Redesigning a minibinder against a Shewanella M15 peptidase

The target is a peptidase of the M15 family from an unclassified Shewanella. Its binding site spans a helix, neighbouring loops and several strands, and mixes arginines and lysines with nonpolar side chains.

Target sequence: MSEIHLKTKASKHFSFEHLILSGETLANNQIDNLPKQADTWKALSELATKILDPLYEQFGPLELTYGFCSPQLARLIAKNKNPHIAPSLDQHCSHEVNRNQKVICNRLGAACDFFIQDKSVDMQVVAKWISQNLKFDRMYYYGKNTPIHISYGPEMNQFLQLMKTHDVTKHRSPSFKGRDDKVIQLIDEVSY

The starting design was a helical minibinder of 63 residues: MKYEEFIDYLFDNDMELAKEAFVKLYGKEGLDDEEFMEILSKMSDEELEKLFDEFLEVIKENN

The predicted pose of the binder on its target:
């Protein structure tokens, strides 16, 4: 049953498999990474339809570098203090719950990280286009040659967090952030 | 307490209760999840132990 769901189209251009079976960490671990909550499947389809399809139409095919994370996978990733992975990994858990039936991420919705497959495309241009054309929950921007983290969900915060990489340690940490009309300004001013 | 051990407890329980413990100890409210995780990642073993003790008390209060 779940394998049939994985190959099902979540949207015009994306299957659930694209949204769930992304990321090197999943390939290296024996972790069940299938959504258990019906609302997670719905949230993944909404993300694909409202965010990823418009990006595909504008910029061509995407490379998804992270998608859905089960609570078990998210826990493993969170233990890595030196990740190149977005710090908002818990929204990748979508509607999933821990063993006490508490949601991992209270914002719900769904998230993914992506590049445009054509690496000549500047991700700062992509971030600006998103801010001008799409309604979204949160966007995390890491630099011109780095995947963007994007989410879609009930809150629809239209929120940007800039993430700065420390030159020596390569640790990523929050920098400036903003909402709504400030997002475009922040993207225009960022130097990485 | 080691960071990885604290993360296990965090995921086995409720991040909001850990944030509540943080507010009780340090008075800083309004952290989103990313800001909280960044702070946790920079805490010493001794700071994590202190937070963990408060986290256990908050968990008990919510049982």
């Amino acid at each position: 049953m779940s394998e049939i769901h994985l190959k099902t189209k979540a949207s015009k251009h994306f299957s659930f498999e694209h949204l769930i079976l992304s990321g090197e960490t999943l390939a290296n671990n024996q972790i069940d990474n299938l959504p258990k909550q019906a609302d997670t499947w719905k949230a993944l389809s909404e993300l694909a339809t409202k965010i990823l399809d418009p990006l595909y139409e504008q910029f061509g095919p995407l490379e998804l570098t992270y998608g859905f994370c089960s609570p078990q996978l998210a826990r493993l990733i969170a233990k890595n203090k030196n990740p190149h992975i977005a710090p908002s990994l818990d929204q990748h858990c979508s509607h999933e719950v821990n063993r006490n039936q508490k949601v991992i991420c209270n914002r719900l919705g769904a998230a993914c990280d992506f590049f445009i497959q054509d690496k000549s495309v500047d991700m700062q241009v992509v971030a600006k286009w998103i801010s001008q054309n799409l309604k979204f929950d949160r966007m995390y921007y890491y630099g011109k040659n780095t995947p963007i983290h994007i989410s879609y969900g009930p809150e629809m915060n239209q929120f940007l967090q800039l993430m700065k990489t420390h030159d020596v340690t390569k640790h990523r940490s929050p920098s400036f952030k903003g909402r709504d009309d400030k997002v475009i300004q922040l993207i225009d001013e960022v130097s990485y | 307490m080691k960071y990885e051990e604290f993360i296990d407890y965090l995921f086995d329980n409720d991040m909001e209760l850990a944030k509540e413990a943080f507010v009780k100890l340090y008075g800083k409210e309004g952290l989103d999840d990313e800001e909280f995780m960044e702070i946790l990642s920079k805490m010493s073993d001794e700071e994590l132990e202190k937070l963990f003790d408060e986290f256990l008390e908050v968990i008990k209060e919510n049982n």

Its first helix lay against target residues A74 to K79 and the loop around N98, while its third helix reached toward R107, Y140 and P174. Every residue named here with a number above 63 belongs to the target, and the rest to the binder. All structures and outcomes were computed, and none was tested experimentally. Each round altered the current lead, the best design so far.

Round 1 changed E to K at position 4, F to Q at 11 and E to Q at 35. E4 had rested on the target's K79, F11 on A74, R75, A78 and I104, and E35 had paired with K177. The variant's predicted hold was far looser than the starting design's. No reliable pose emerged. Losing an aromatic ring and making the binder more positive against a basic site could both have hurt.

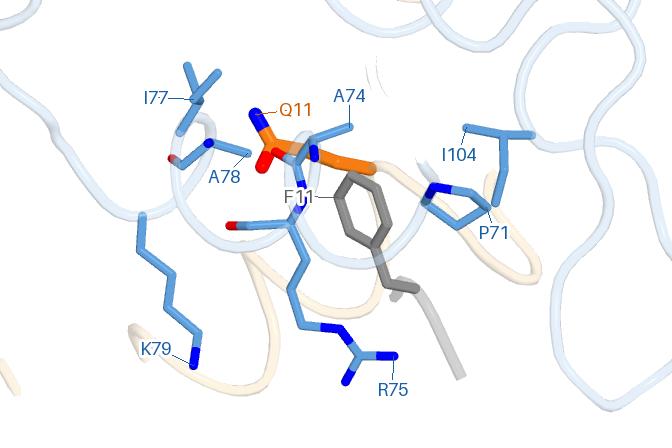
F to Q at position 11, overlaid on the earlier pose near R75, A78 and I104, with the old side chain gray, the new one orange and target residues blue. Each close-up shows one of several predicted models, with close polar atoms joined by dashes; some don't hold up in repeat predictions, and the text doesn't count them.

Round 2 tried Y to R at position 3, E to Q at 4 and F to W at 11. Y3 had hydrogen-bonded to the A78 backbone and leaned on K79 and K81, with E4 and F11 along the same target helix. The prediction was far worse, with no dependable placement. Arginine may have been repelled by the lysines, or tryptophan may have been too bulky.

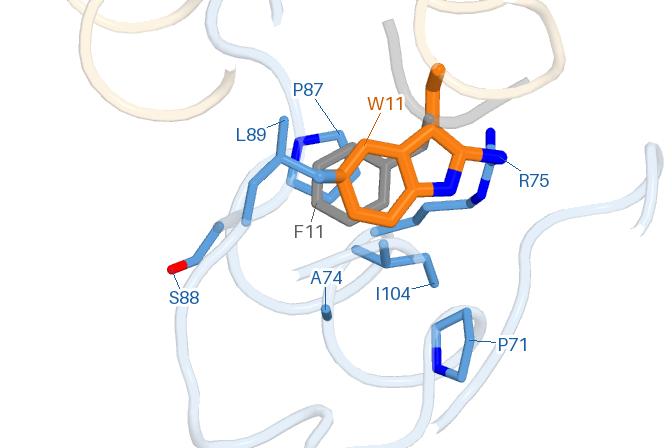
F to W at position 11, near the target's R75, L89 and I104.

Round 3 substituted F to D at position 11, beside A74 and I104, and D to I at 32, which had formed a salt bridge with R138. Predicted binding came out far weaker, again without a trustworthy pose. Putting a charge against nonpolar surface while removing one beside an arginine plausibly mismatched both spots.

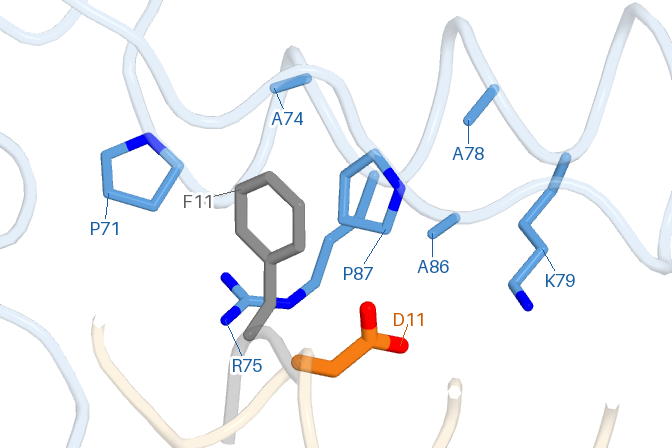
F to D at position 11, near the target's A74, R75 and A78.

Round 4 made Y to L at position 3, D to N at 12 and E to D at 35. Y3 had bonded to A78, D12 had paired with R75 and R99, and E35 with K177. The modelled grip was far looser, and the pose uncertain. Leucine lacks tyrosine's hydroxyl and asparagine lacks aspartate's charge, so either might have been responsible.

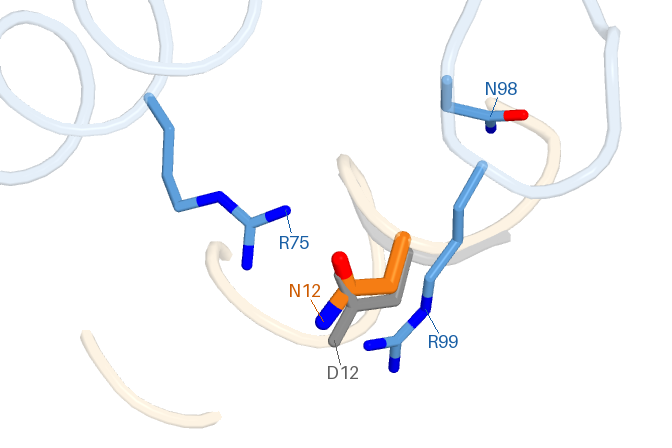
D to N at position 12, overlaid on the earlier pose beside R75, N98 and R99.

Round 5 combined F to N at position 11, D to Q at 12 and E to D at 38. F11 and D12 had both met R75, while E38 lay on S173 and P174. This was predicted to be far worse, and no clear complex formed in the model. Giving up the ring and its charged neighbour together was a likely cause.

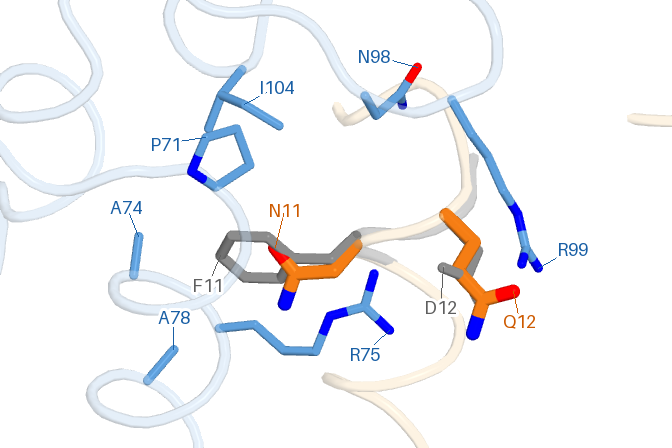
F to N at position 11 and D to Q at 12, overlaid on the earlier pose near R75, R99 and I104.

Round 6 changed E to L at position 34 and E to D at 35, the partner of K177. E34 had made salt bridges with R107 and R138 and hydrogen bonds with Y140 and the S88 backbone, but also sat near the negative D90. Computed binding came out far stronger, and this became the current lead. L34 packed against Y140 and Q161, and D35 kept the K177 pairing. Leucine probably avoided repelling D90 and the cost of stripping water from a charge, though the substitutions were not separated.

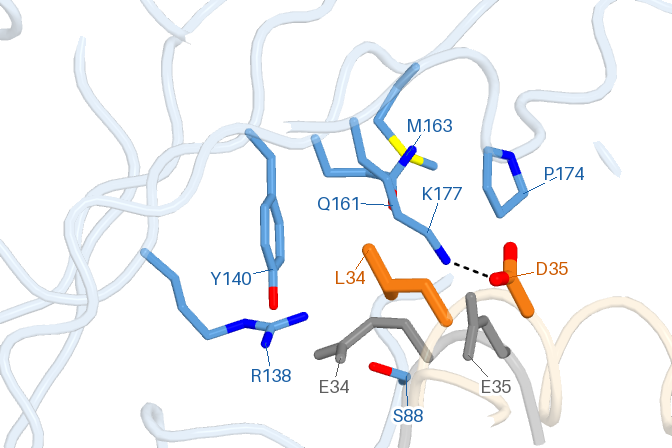
E to L at position 34 and E to D at 35, near the target's Y140, Q161 and K177.

Round 7 tested F to E at position 11 alone, where the ring had covered A74, R75, A78 and I104. The predicted hold was far looser, with no credible pose. Even with R75 nearby, an acid apparently could not replace nonpolar packing.

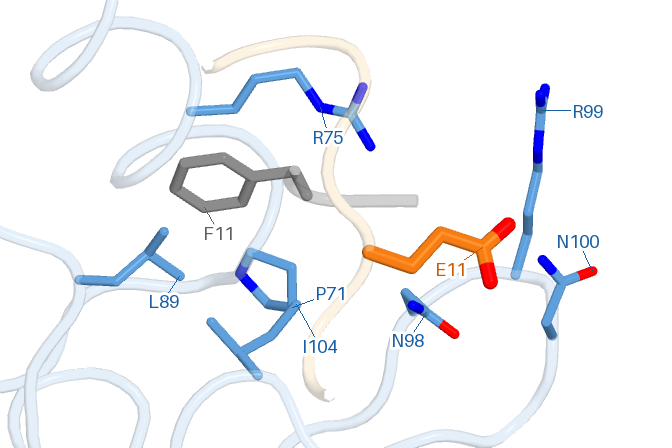
F to E at position 11, overlaid on the earlier pose near R75, L89 and I104.

Round 8 brought N to T at position 13, E to D at 38 and M to A at 43. In the current lead, N13 only grazed N98 and K102, M43 grazed K81, and E38 hydrogen-bonded to H171. The prediction was better, and all three were carried forward. T13 made a backbone hydrogen bond with N98, D38 and the binder's K42 bonded to S173, and F11 reached S88. The shorter acid may have fitted more snugly, but the credit could not be divided.

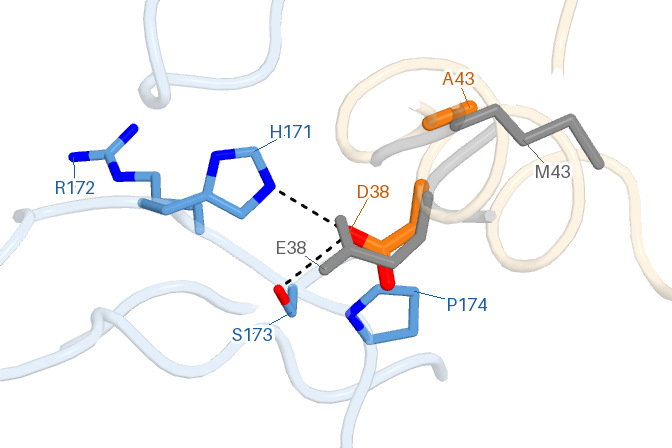
E to D at position 38 and M to A at 43, with the target's H171, S173 and P174.

Round 9 tried I to H at position 7, L to M at 10 and F to I at 11. I7 had touched A78 and K79, L10 had touched L89, and F11 had spanned the target helix, S88, L89 and I104. Predicted binding came out about equal, so the current lead stayed. I11 kept R75 and L89, M10 kept L89, and H7 lay on A74, A78 and L89, while Y3 lost its hydrogen bond. Histidine perhaps covered some surface the phenylalanine had vacated.

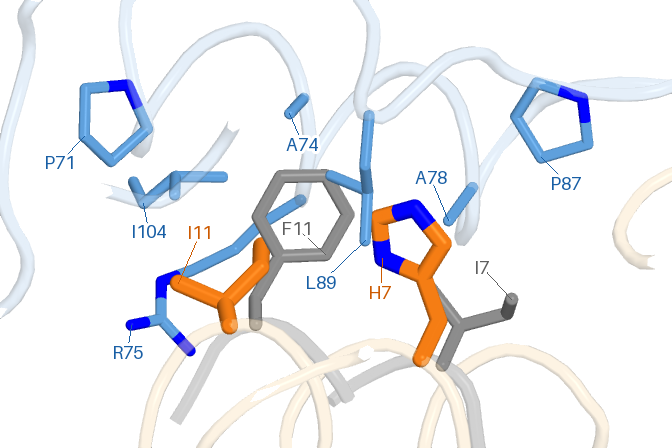
F to I at position 11 and I to H at 7, near the target's A74, A78 and L89.

Round 10 changed only L to V at position 40, which had just brushed K81. The modelled hold was firmer, and the variant became the current lead. V40 had no lasting target contact and I7 lost touch with A78, so the contacts did not explain the gain.

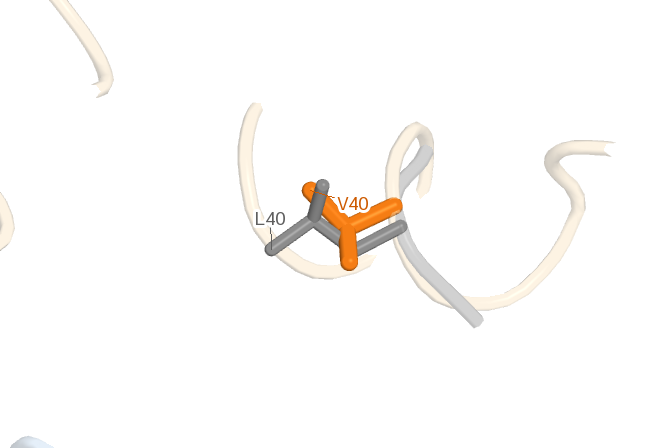
L to V at position 40, with no target residue close enough to draw.

Round 11 substituted Y to Q at position 3, which had engaged A78, K79 and K81, and D to N at 12, the partner of R75 and R99. The prediction was far worse. Q3 made no stable contact, N12 kept only a backbone bond to N100, and I7 and D8 lost their contacts with K79. As in round 4, removing both the tyrosine and the charge seemed to unseat the first helix.

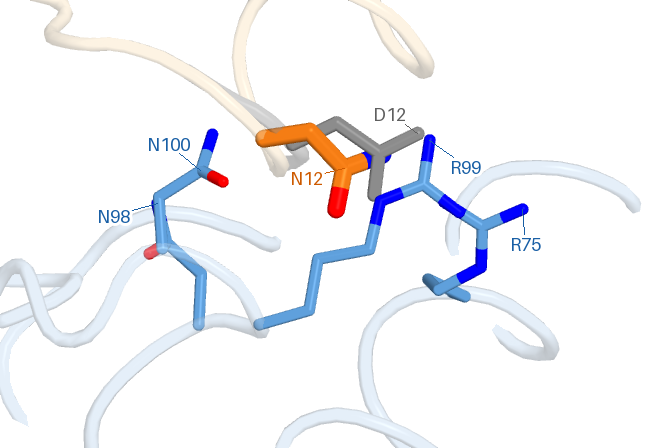
D to N at position 12, beside the target's R75, R99 and N100.

Round 12 made L to E at position 10, F to L at 11 and E to D at 16. L10 and F11 had shared L89, and E16 had skimmed N106. Computed binding came out weaker. D16 gained a hydrogen bond to N106, but E10 left the target and L11 packed only on R75. The new bond probably could not repay the lost nonpolar contact.

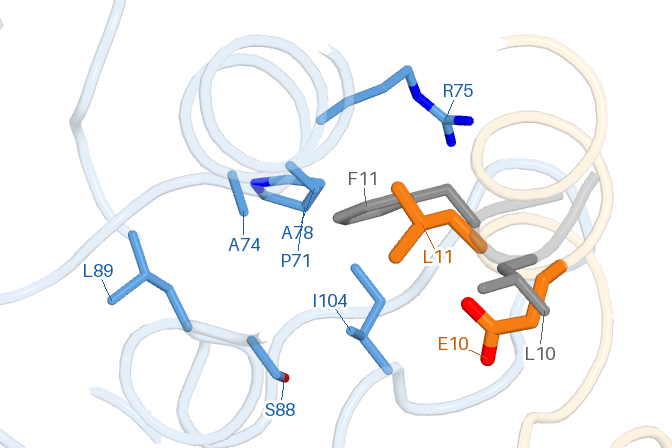
F to L at position 11 and L to E at 10, near the target's R75, L89 and I104.

Round 13 isolated F to N at position 11, replacing the ring between the target helix, L89 and I104. The predicted hold was far looser, and the binder found no convincing position. A small polar side chain evidently suited this patch poorly even without a charge.

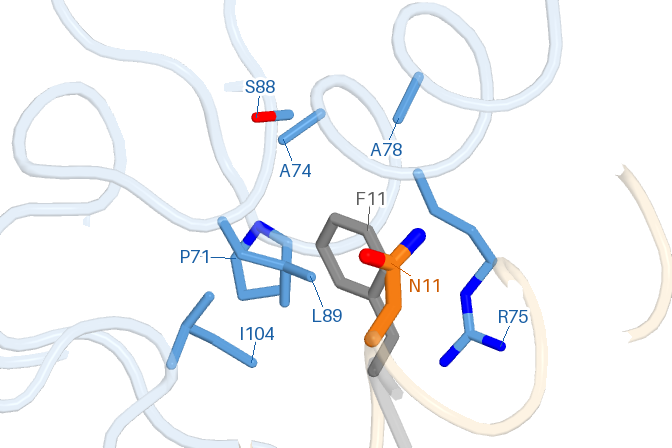
F to N at position 11, overlaid on the earlier pose near A78, L89 and I104.

Round 14 paired M to V at position 15, which touched L89, with L to W at 34, which touched Y140 and Q161. The prediction was far worse. V15 still met L89, but W34 lay against A86, P87, M163 and P174 instead. Tryptophan may have been too large for leucine's place, although valine could have contributed.

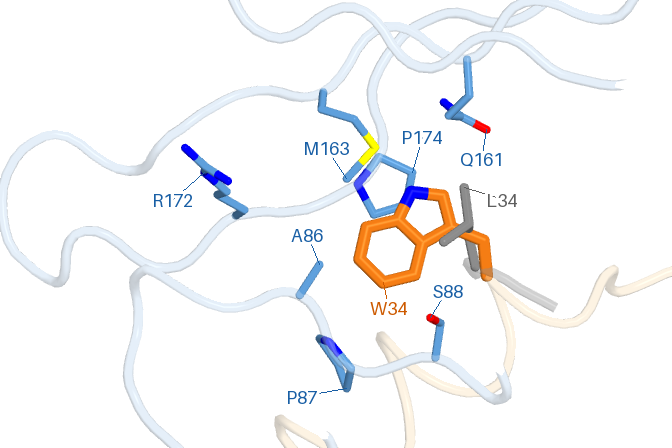
L to W at position 34, near the target's P87, M163 and P174.

Round 15 tested L to Y at position 10, which had packed on L89. Predicted binding came out far weaker. Y10 made no persistent contact, and F11 and M15 also lost L89. The larger, hydroxyl-bearing ring seemed to disrupt the whole cluster.

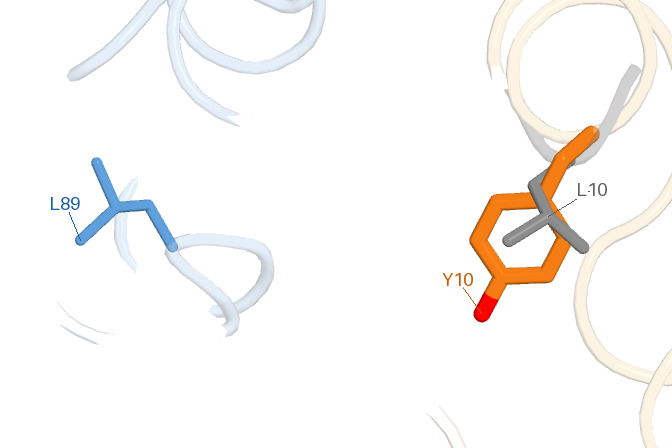
L to Y at position 10, beside the target's L89.

Round 16 changed D to N at both positions 14 and 35, which had paired with K102 and K177 respectively. The modelled grip was far looser. Both salt bridges vanished, and the asparagines hardly reached the target. Since the shapes are so similar, charge probably mattered at one or both positions.

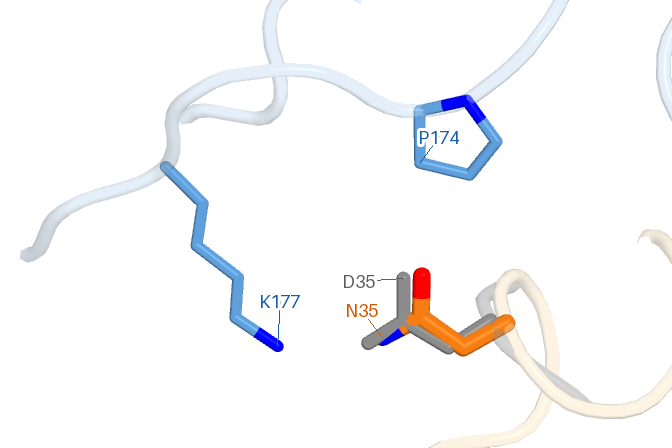
D to N at position 35, near the target's P174 and K177.

Round 17 tried L to F at position 10 and D to E at 14 and 33, whose partners had been L89, K102 and R107. The prediction was far worse. Each new residue kept the same partner, so the contacts offered no explanation, though all three side chains were larger.

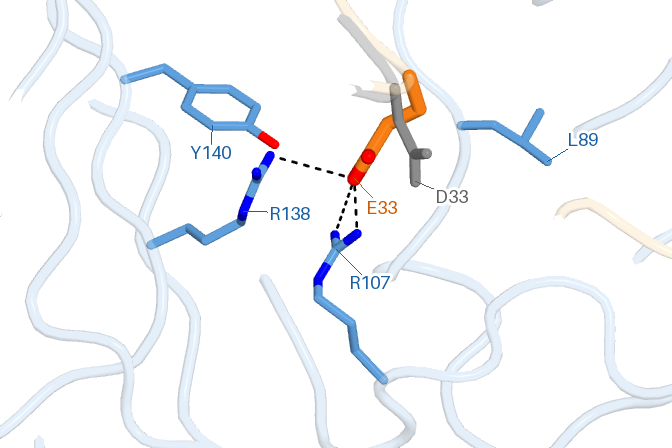
D to E at position 33, near the target's R107, R138 and Y140.

Round 18 substituted E to W at position 4, which rested on K79, and E to A at 16, at the fringe of N106. Computed binding came out weaker. W4 still lay on K79, while A16 had no regular contact. Losing negative charge near a basic surface may have been the cost.

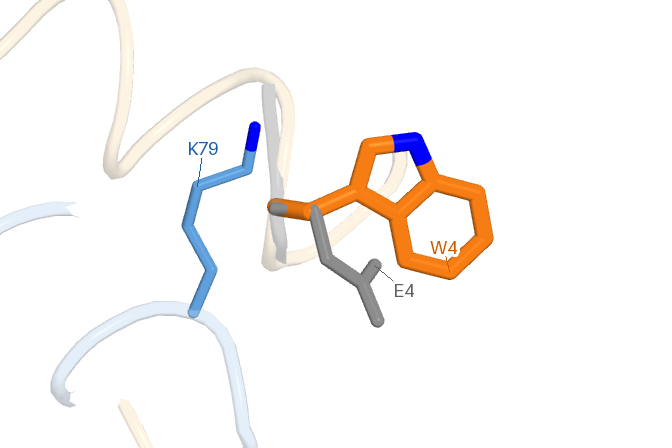
E to W at position 4, beside the target's K79.

The best design overall came from round 10 and was predicted to bind far better than the start, with a confidently modelled interface. It carried N to T at position 13, E to L at 34, E to D at 35 and 38, L to V at 40 and M to A at 43.

Final sequence: MKYEEFIDYLFDTDMELAKEAFVKLYGKEGLDDLDFMDIVSKASDEELEKLFDEFLEVIKENN

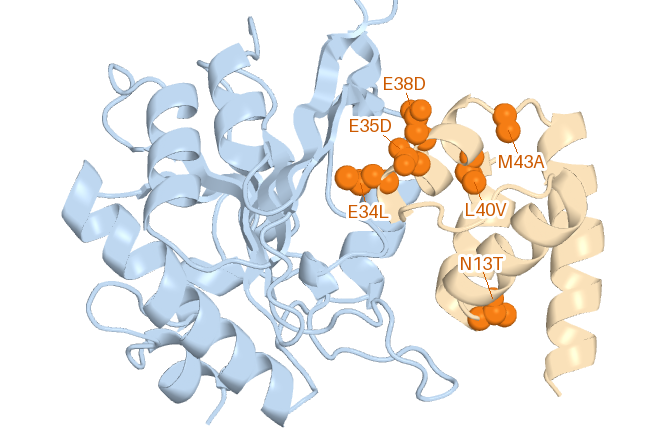
The final complex, with the target pale blue, the binder pale orange and the side chains that differ from the start as orange spheres.

For this target, the predictions favored a nonpolar cluster edged with acids. Binder F11 covered A74, R75, A78, L89 and I104, joined by L10 and M15 on L89, while Y3 engaged A78 and the nearby lysines. Isoleucine at 11 broke even only alongside other substitutions. At 34, they favored a medium-sized nonpolar side chain against Y140 and Q161, even at the price of salt bridges.

Around those positions, the favored design placed aspartates at 8, 12, 14, 32, 33 and 35, facing the target's arginines and lysines, and another at 38 bonding to S173, although none was tested alone. The predictions argued most clearly against polar or acidic residues at 11 and tyrosine at 10. On the evidence of combined substitutions, they also discouraged tryptophan at 11 or 34, replacing Y3, and neutralizing the acids.